# Designing a minibinder against CdiI

The target is CdiI, a ribonuclease toxin immunity protein from Eubacteriales. The binder is a helical, 93-residue miniprotein. All structures and binding outcomes here are computer predictions, not measurements.

Target sequence: MRVSEEKEKYLKLYFEYICFLGELEIGAVKQMAQSKGQGAEYISCSFDPEDEDYKEGYVTLLFWKPADDEDTMIFIENSLFYERLLEVCNAHITKNSNDKELLDGYLNQIKKDLKIS

Starting binder: SEVREIALELLEKVKNDEMPLEVTRQALFKMLMILRMEKVANIPFEDVIDVEDMSYEELKEVFEEVVEIISKNPEMEEKLKDVLEKVKAAIKQ

The predicted pose of the binder on its target:
Amino acid sequence: MRVSEEKEKYLKLYFEYICFLGELEIGAVKQMAQSKGQGAEYISCSFDPEDEDYKEGYVTLLFWKPADDEDTMIFIENSLFYERLLEVCNAHITKNSNDKELLDGYLNQIKKDLKIS
Amino acid sequence: SEVREIALELLEKVKNDEMPLEVTRQALFKMLMILRMEKVANIPFEDVIDVEDMSYEELKEVFEEVVEIISKNPEMEEKLKDVLEKVKAAIKQ
Repeated sequence: MRVSEEKEKYLKLYFEYICFLGELEIGAVKQMAQSKGQGAEYISCSFDPEDEDYKEGYVTLLFWKPADDEDTMIFIENSLFYERLLEVCNAHITKNSNDKELLDGYLNQIKKDLKIS
Repeated sequence: SEVREIALELLEKVKNDEMPLEVTRQALFKMLMILRMEKVANIPFEDVIDVEDMSYEELKEVFEEVVEIISKNPEMEEKLKDVLEKVKAAIKQ
């Protein structure tokens, strides 16, 4: 196992979790924009400086049992996380153009919170 | 039940090569994660992520196993309903 392989695995898993058949869970992106993170019962992301697990420059992905076989914390560079989020949102918008203005707004807020120029 | 009937209908479509490969993969990923999170079946995490690399023949076998788990655990029907209905709708279009 290598660190980059583990990061890619969990990053892919996170986004597969919030999407289904090309449809994005818009509420997840809304929560990211409003709360600097998004959480379901066993799978979450966070980039809130007030969280204990915060690491400057990174989005923290958390996978709790039983979502993973072990409780797992993965740090994803802000730019990589945002790039993947942008890809997922744009794919959604292609099929659901009425959501464009809403998602673009959330993406702009997240970009600010991740300090991406 | 209605959910079980949808699951059996989709299984027949999978067996008859009438369900697109990518739709089958995404459906199985979601259902396996739900079954895992609800602790209904002892499904290793590695098996969930391996769905991405499975052949269509392997996906058919996993789909049949999932349907069997649903049949043995009627309480899971409500939890899997949205996934199964979305898959059914996706393959009609």

The target site combines a helical face (K9, Y10, K12, L13, E16, Y17), loop residues C19–G22 and E25, the Y42/I43 region and a loop spanning P66–D69. Each variant makes one swap in the best design so far and is compared with it.

## P44A

Q: Binder loop residue P44 only grazes target D69. What is the predicted effect of P44A on binding?

A: Neutral. Alanine also just brushes D69, though binder M33 loses touch with target A67. Proline's rigidity seems unnecessary here, but the swap is not kept.

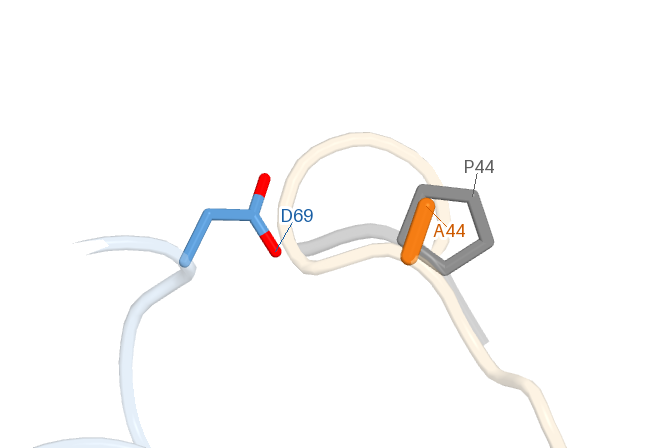
P44A beside target D69, with the old side chain gray, the new one orange and target residues blue. The close-ups each come from a single predicted structure, whose polar contacts are dashed; only those that persist from model to model count as bonds in the text.

## F45K

Q: In binder helix 3, F45 rests against target Y10, L13, A67 and D68, and its backbone hydrogen-bonds to D69. How does F45K alter the predicted interaction?

A: It is diminished, and the binder cannot be placed reliably. A charged tip probably suits this partly hydrophobic patch poorly. F45 stays.

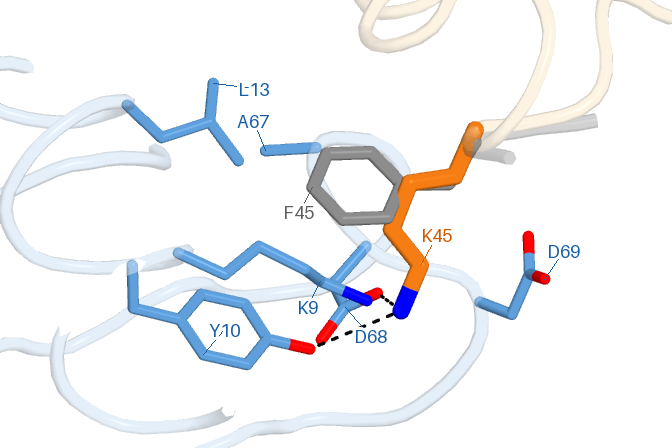
F45K with target Y10, L13 and A67–D69.

## K30H

Q: In binder helix 2, K30 hydrogen-bonds to the backbone of target Y17 and C19 and leans on F20. Is K30H a good or bad idea for binding?

A: A good idea: predicted affinity rises. Histidine hydrogen-bonds to the backbone of E16 and C19 and nestles against both Y17 and F20. A polar ring plausibly suits backbone groups flanked by aromatics. This becomes the best design so far.

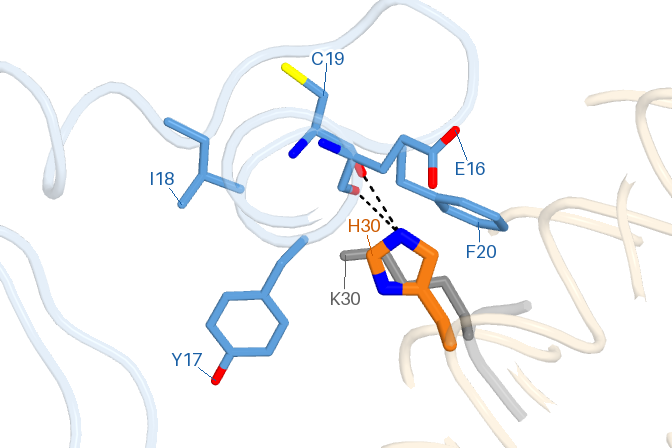
K30H with target E16–F20.

## H30S

Q: Binder H30 now bridges the target's E16 and C19 backbone while touching Y17 and F20. What happens to binding with H30S?

A: It is predicted to deteriorate sharply, with no dependable bound arrangement. Serine is probably too short to span those backbone groups or cover the rings. H30 stays.

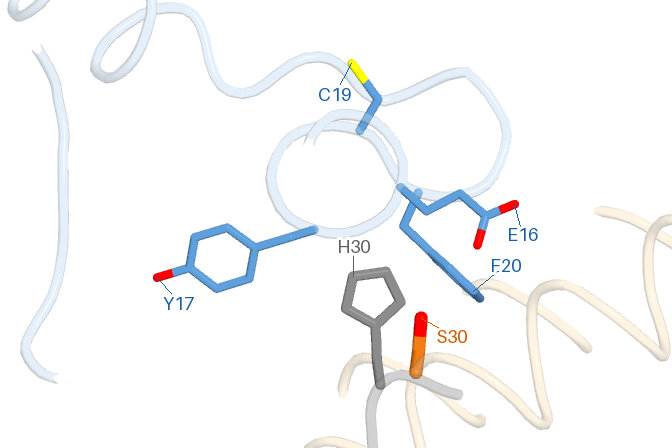
H30S with target E16, Y17, C19 and F20.

## V23P

Q: Binder V23, in helix 2, sits against target L21. Does V23P improve or worsen predicted binding?

A: It worsens it. Proline hardly reaches L21, and despite contacts gained elsewhere, binder M37 leaves target A67 and binder V87 leaves target F20. Poorer hydrophobic cover or a disturbed helix could be responsible. V23 stays.

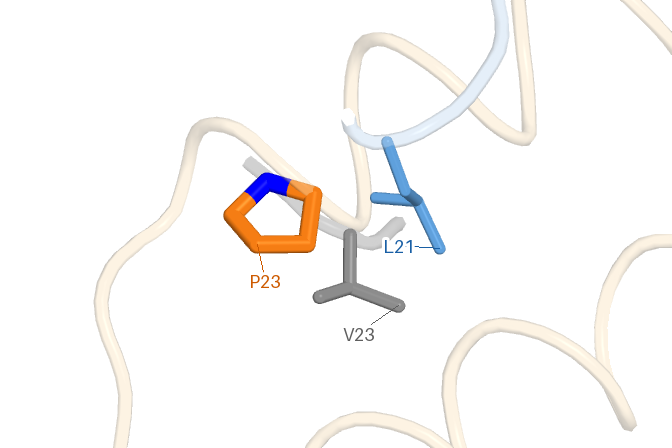
V23P beside target L21.

## F29Y

Q: Binder F29, in helix 2, lies against target L13 and E16. True or false: F29Y weakens predicted binding.

A: True. Tyrosine keeps both partners, but binder H30 loses its contact with target Y17 and its bond to C19. Gains elsewhere, including a salt bridge from binder D50 to target K9, do not compensate. The hydroxyl may nudge the helix out of position. F29 stays.

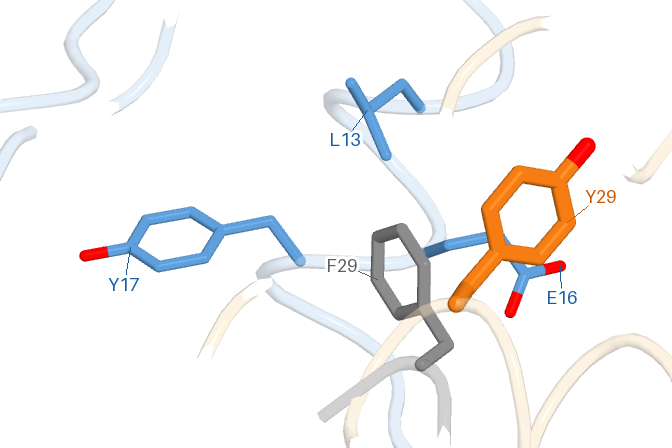
F29Y with target L13, E16 and Y17.

## E52Q

Q: Binder E52, in helix 3, forms a salt bridge with target K12 but lies near the like-charged E16. What is the predicted effect of E52Q?

A: Negative. Glutamine touches and hydrogen-bonds to E16, but the salt bridge is gone. Attraction to K12 apparently outweighs repulsion from E16. E52 stays.

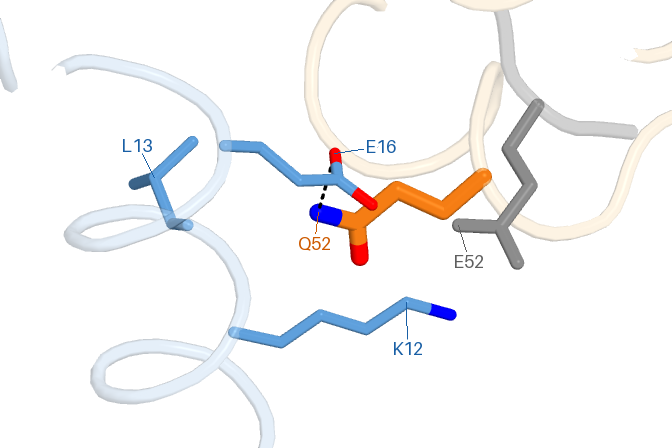
E52Q with target K12, L13 and E16.

## V83F

Q: In the starting design, binder V83 in helix 5 touches target F20. How does V83F alter the predicted interaction?

A: It is greatly diminished, and no convincing complex emerges. The larger ring may crowd F20 or the binder's own helices. V83 stays.

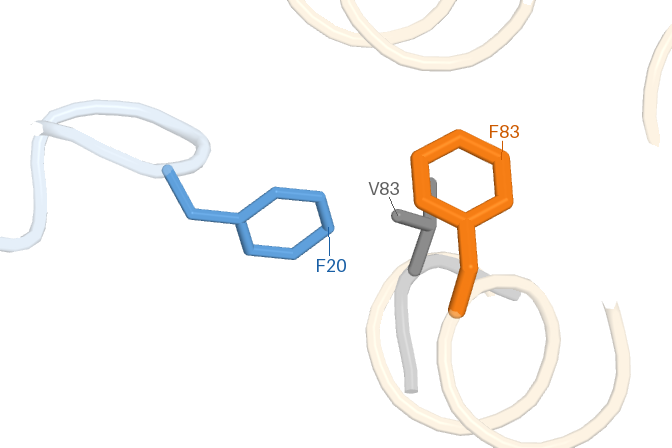
V83F beside target F20.

## Q26I

Q: Binder Q26, in helix 2, lies along target F20 and L21 and hydrogen-bonds to the L21 backbone. Is Q26I a good or bad idea?

A: A bad idea: predicted binding drops steeply, and the binder's placement becomes uncertain. Isoleucine cannot make that side-chain hydrogen bond, which is the likely cost. Q26 stays.

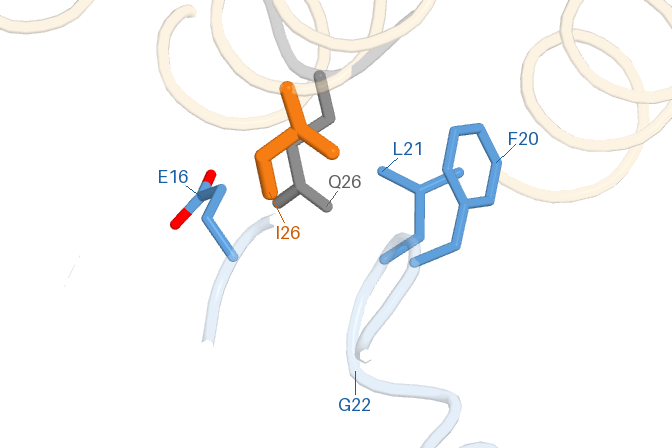
Q26I with target E16 and F20–G22.

## H30R

Q: Binder H30 touches target Y17 and F20 and bonds to the backbone of E16 and C19. What happens to binding with H30R?

A: It probably deteriorates. Arginine bonds to the Y17 backbone and touches F20, much as lysine did, but loses histidine's other contacts, while neighboring contacts rearrange. A compact ring seems to fit better than either long, flexible cation. H30 stays.

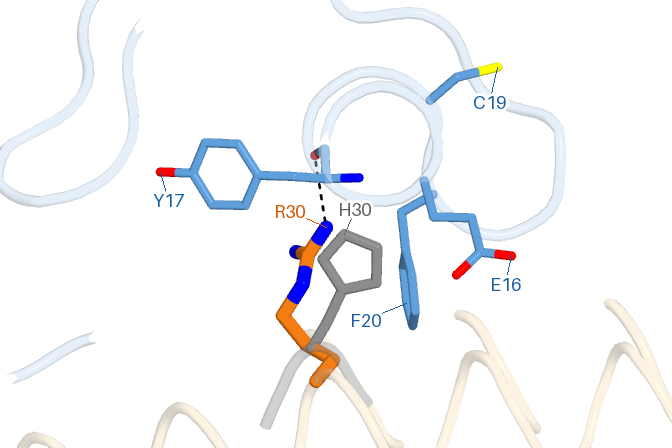
H30R with target E16, Y17, C19 and F20.

## R36F

Q: Binder R36, in helix 2, hydrogen-bonds to the backbone of target P66, A67 and D68 and forms a salt bridge with D69. Does R36F improve or worsen predicted binding?

A: Neither; it looks neutral. The binder shifts, phenylalanine settles against target W64 and P66, and binder E22 gains a salt bridge with target K12. These may offset the lost polar bonds, including the one from binder H30 to target C19. The swap is not kept.

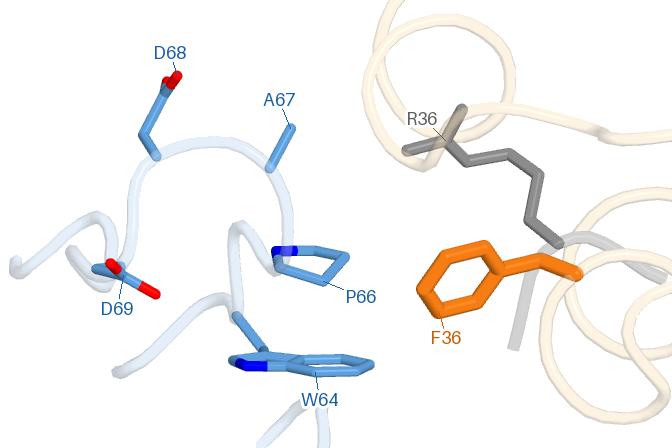
R36F with target W64 and P66–D69.

## F45E

Q: Binder F45 contacts target Y10, L13 and A67–D69, with a backbone hydrogen bond to D69. True or false: F45E weakens predicted binding.

A: True, and severely, leaving no trustworthy bound structure. Glutamate likely both sacrifices hydrophobic contact and repels the acidic D68 and D69. F45 stays.

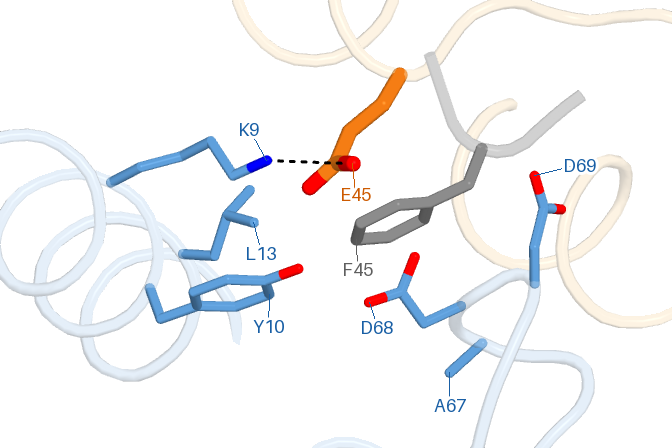
F45E with target Y10, L13 and A67–D69.

## R36K

Q: Binder R36 bonds to the target backbone from P66 to D68 and pairs with D69. What is the predicted effect of R36K?

A: Positive. Lysine keeps the D69 salt bridge and the P66 backbone bond, and lies along P66, A67 and D68. Binder M33 also reaches target Y17. A slimmer side chain may fit this loop more snugly, despite making fewer hydrogen bonds. The best design so far now carries K30H/R36K.

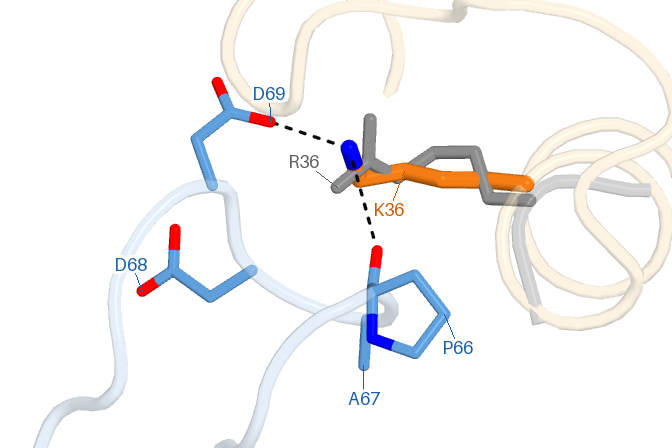
R36K with target P66–D69.

## Q26I alongside K36

Q: Binder Q26 still touches target F20 and L21 and bonds to the L21 backbone. With K36 in place, how does Q26I alter the predicted interaction?

A: It is again greatly diminished. This time isoleucine can be placed, and it touches both F20 and L21 but lacks the hydrogen bond. That suggests hydrophobic contact alone is insufficient here. Q26 stays.

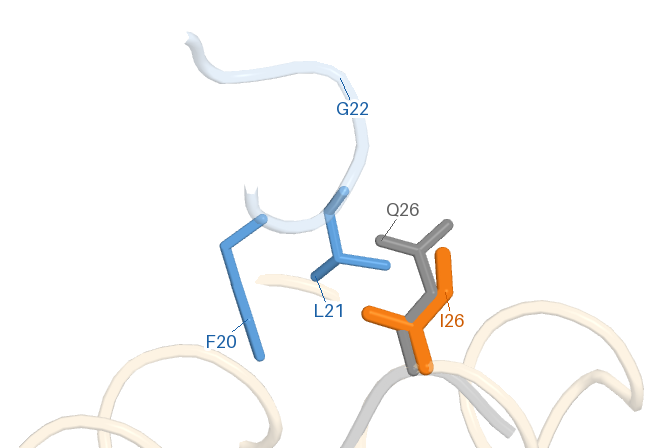
Q26I with target F20, L21 and G22.

## D17E

Q: Binder loop residue D17 has no consistent contact with the target. Is D17E a good or bad idea?

A: Neither, really: predicted binding holds steady. Glutamate keeps the same charge and likewise finds no lasting partner, so the interface probably goes unaffected. The swap is not kept.

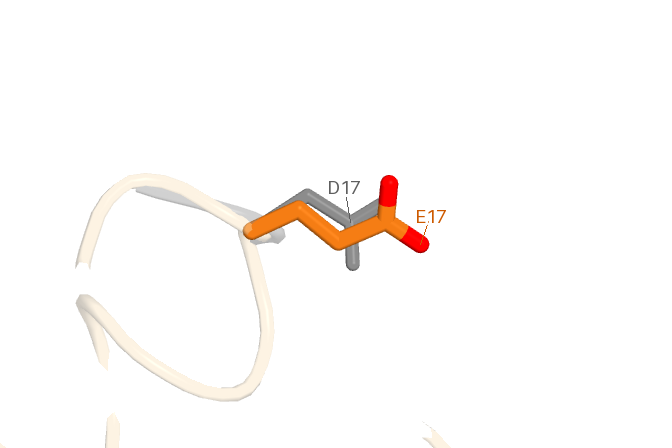
D17E, with no target residue near enough to be drawn.

## K39R

Q: Binder loop residue K39 rests on target P66. What happens to binding with K39R?

A: It probably stays level. Arginine keeps the P66 contact and adds a hydrogen bond to target Y42. That bond may be worth little if water competes for it. The swap is not kept.

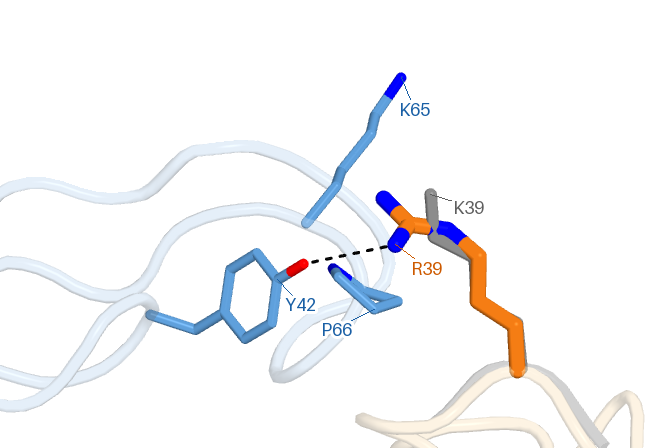
K39R with target Y42, K65 and P66.

## E52L

Q: Binder E52 still pairs with target K12, close to E16. Does E52L improve or worsen predicted binding?

A: It worsens it. Leucine touches E16 but cannot pair with K12, and a new salt bridge from binder E46 to target K9 does not make up the difference. As with glutamine, losing the charge is the likely cause. E52 stays.

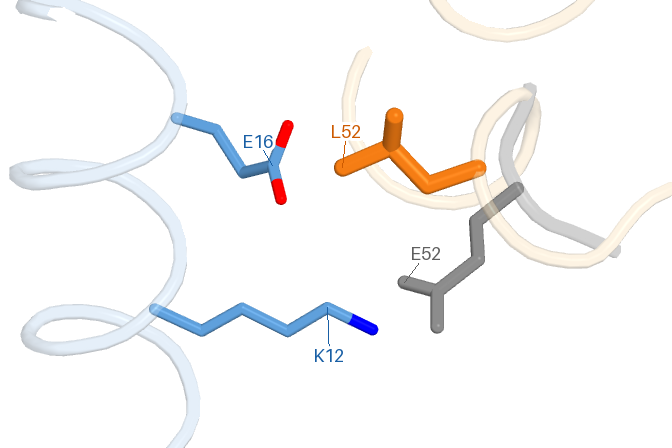
E52L with target K12 and E16.

## F45L

Q: Binder F45 now touches target Y10, L13 and D68, with its backbone bonded to D69. True or false: F45L weakens predicted binding.

A: False, it strengthens it. Leucine gives up Y10 but keeps L13, D68 and the backbone bond, while binder E46 gains a salt bridge with target K9. A smaller hydrophobic side chain may let helix 3 settle better. F45L joins the best design so far.

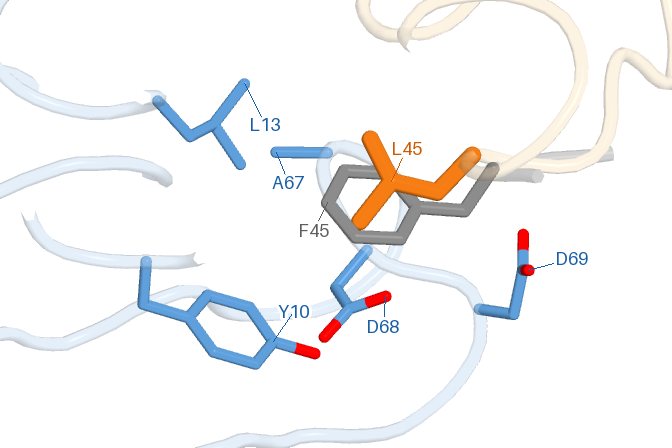
F45L with target Y10, L13 and A67–D69.

## I49E

Q: Binder I49, in helix 3, leans on target K9. What is the predicted effect of I49E?

A: Neutral. Glutamate keeps that contact and forms a salt bridge with K9, but binder E46 loses its own bridge to the same lysine. One pairing seems simply to replace the other. The swap is not kept.

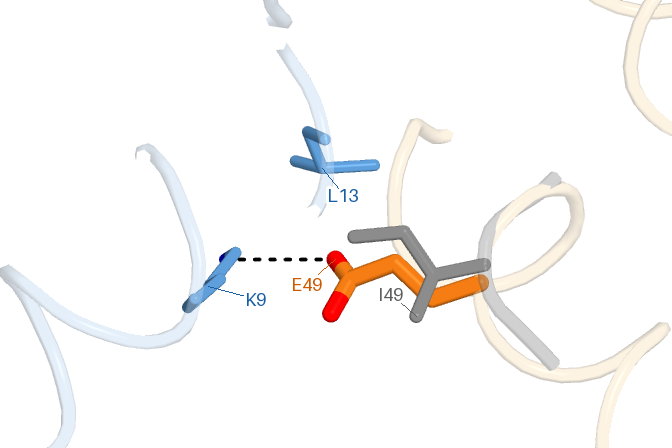
I49E with target K9 and L13.

## The final design

The best design overall carries K30H/R36K/F45L. It is predicted to bind far better than the starting design, with a confidently modelled interface.

Final binder: SEVREIALELLEKVKNDEMPLEVTRQALFHMLMILKMEKVANIPLEDVIDVEDMSYEELKEVFEEVVEIISKNPEMEEKLKDVLEKVKAAIKQ

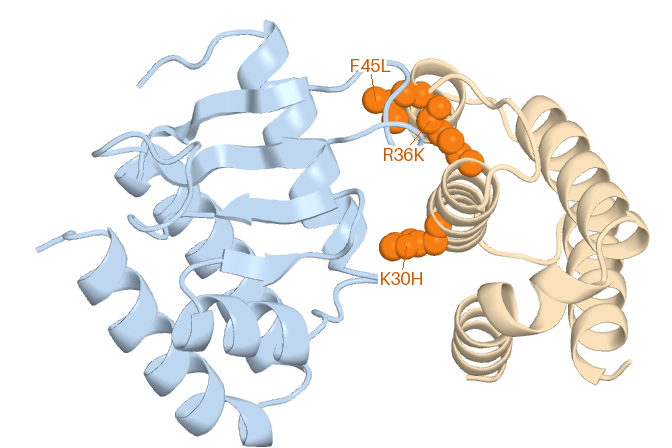
The final complex, with the target pale blue, the binder pale orange and the side chains changed by K30H/R36K/F45L as orange spheres.

## What this target wants from a binder

Around target E16–L21, the predictions favor side chains that combine close packing with hydrogen bonds to the target backbone. On binder helix 2, that means glutamine at 26 and histidine at 30, supported by hydrophobic V23 and F29. Binder M33 and M37 add contact with target A67.

At the target's P66–D69 loop, lysine is the favored residue at binder position 36, though phenylalanine matches arginine in a shifted arrangement. Binder position 45 favors an uncharged, hydrophobic side chain, with leucine ahead of phenylalanine. Binder position 52 favors an acid to pair with target K12, even with target E16 nearby.

The predictions argue against charge at binder position 45, removing the charge at 52, isoleucine at 26, serine or long cations at 30, proline at 23, tyrosine at 29 and a bulky ring at 83. Binder positions 17, 39, 44 and 49 tolerate the swaps tried, and a new hydrogen bond or salt bridge does not by itself guarantee better predicted binding.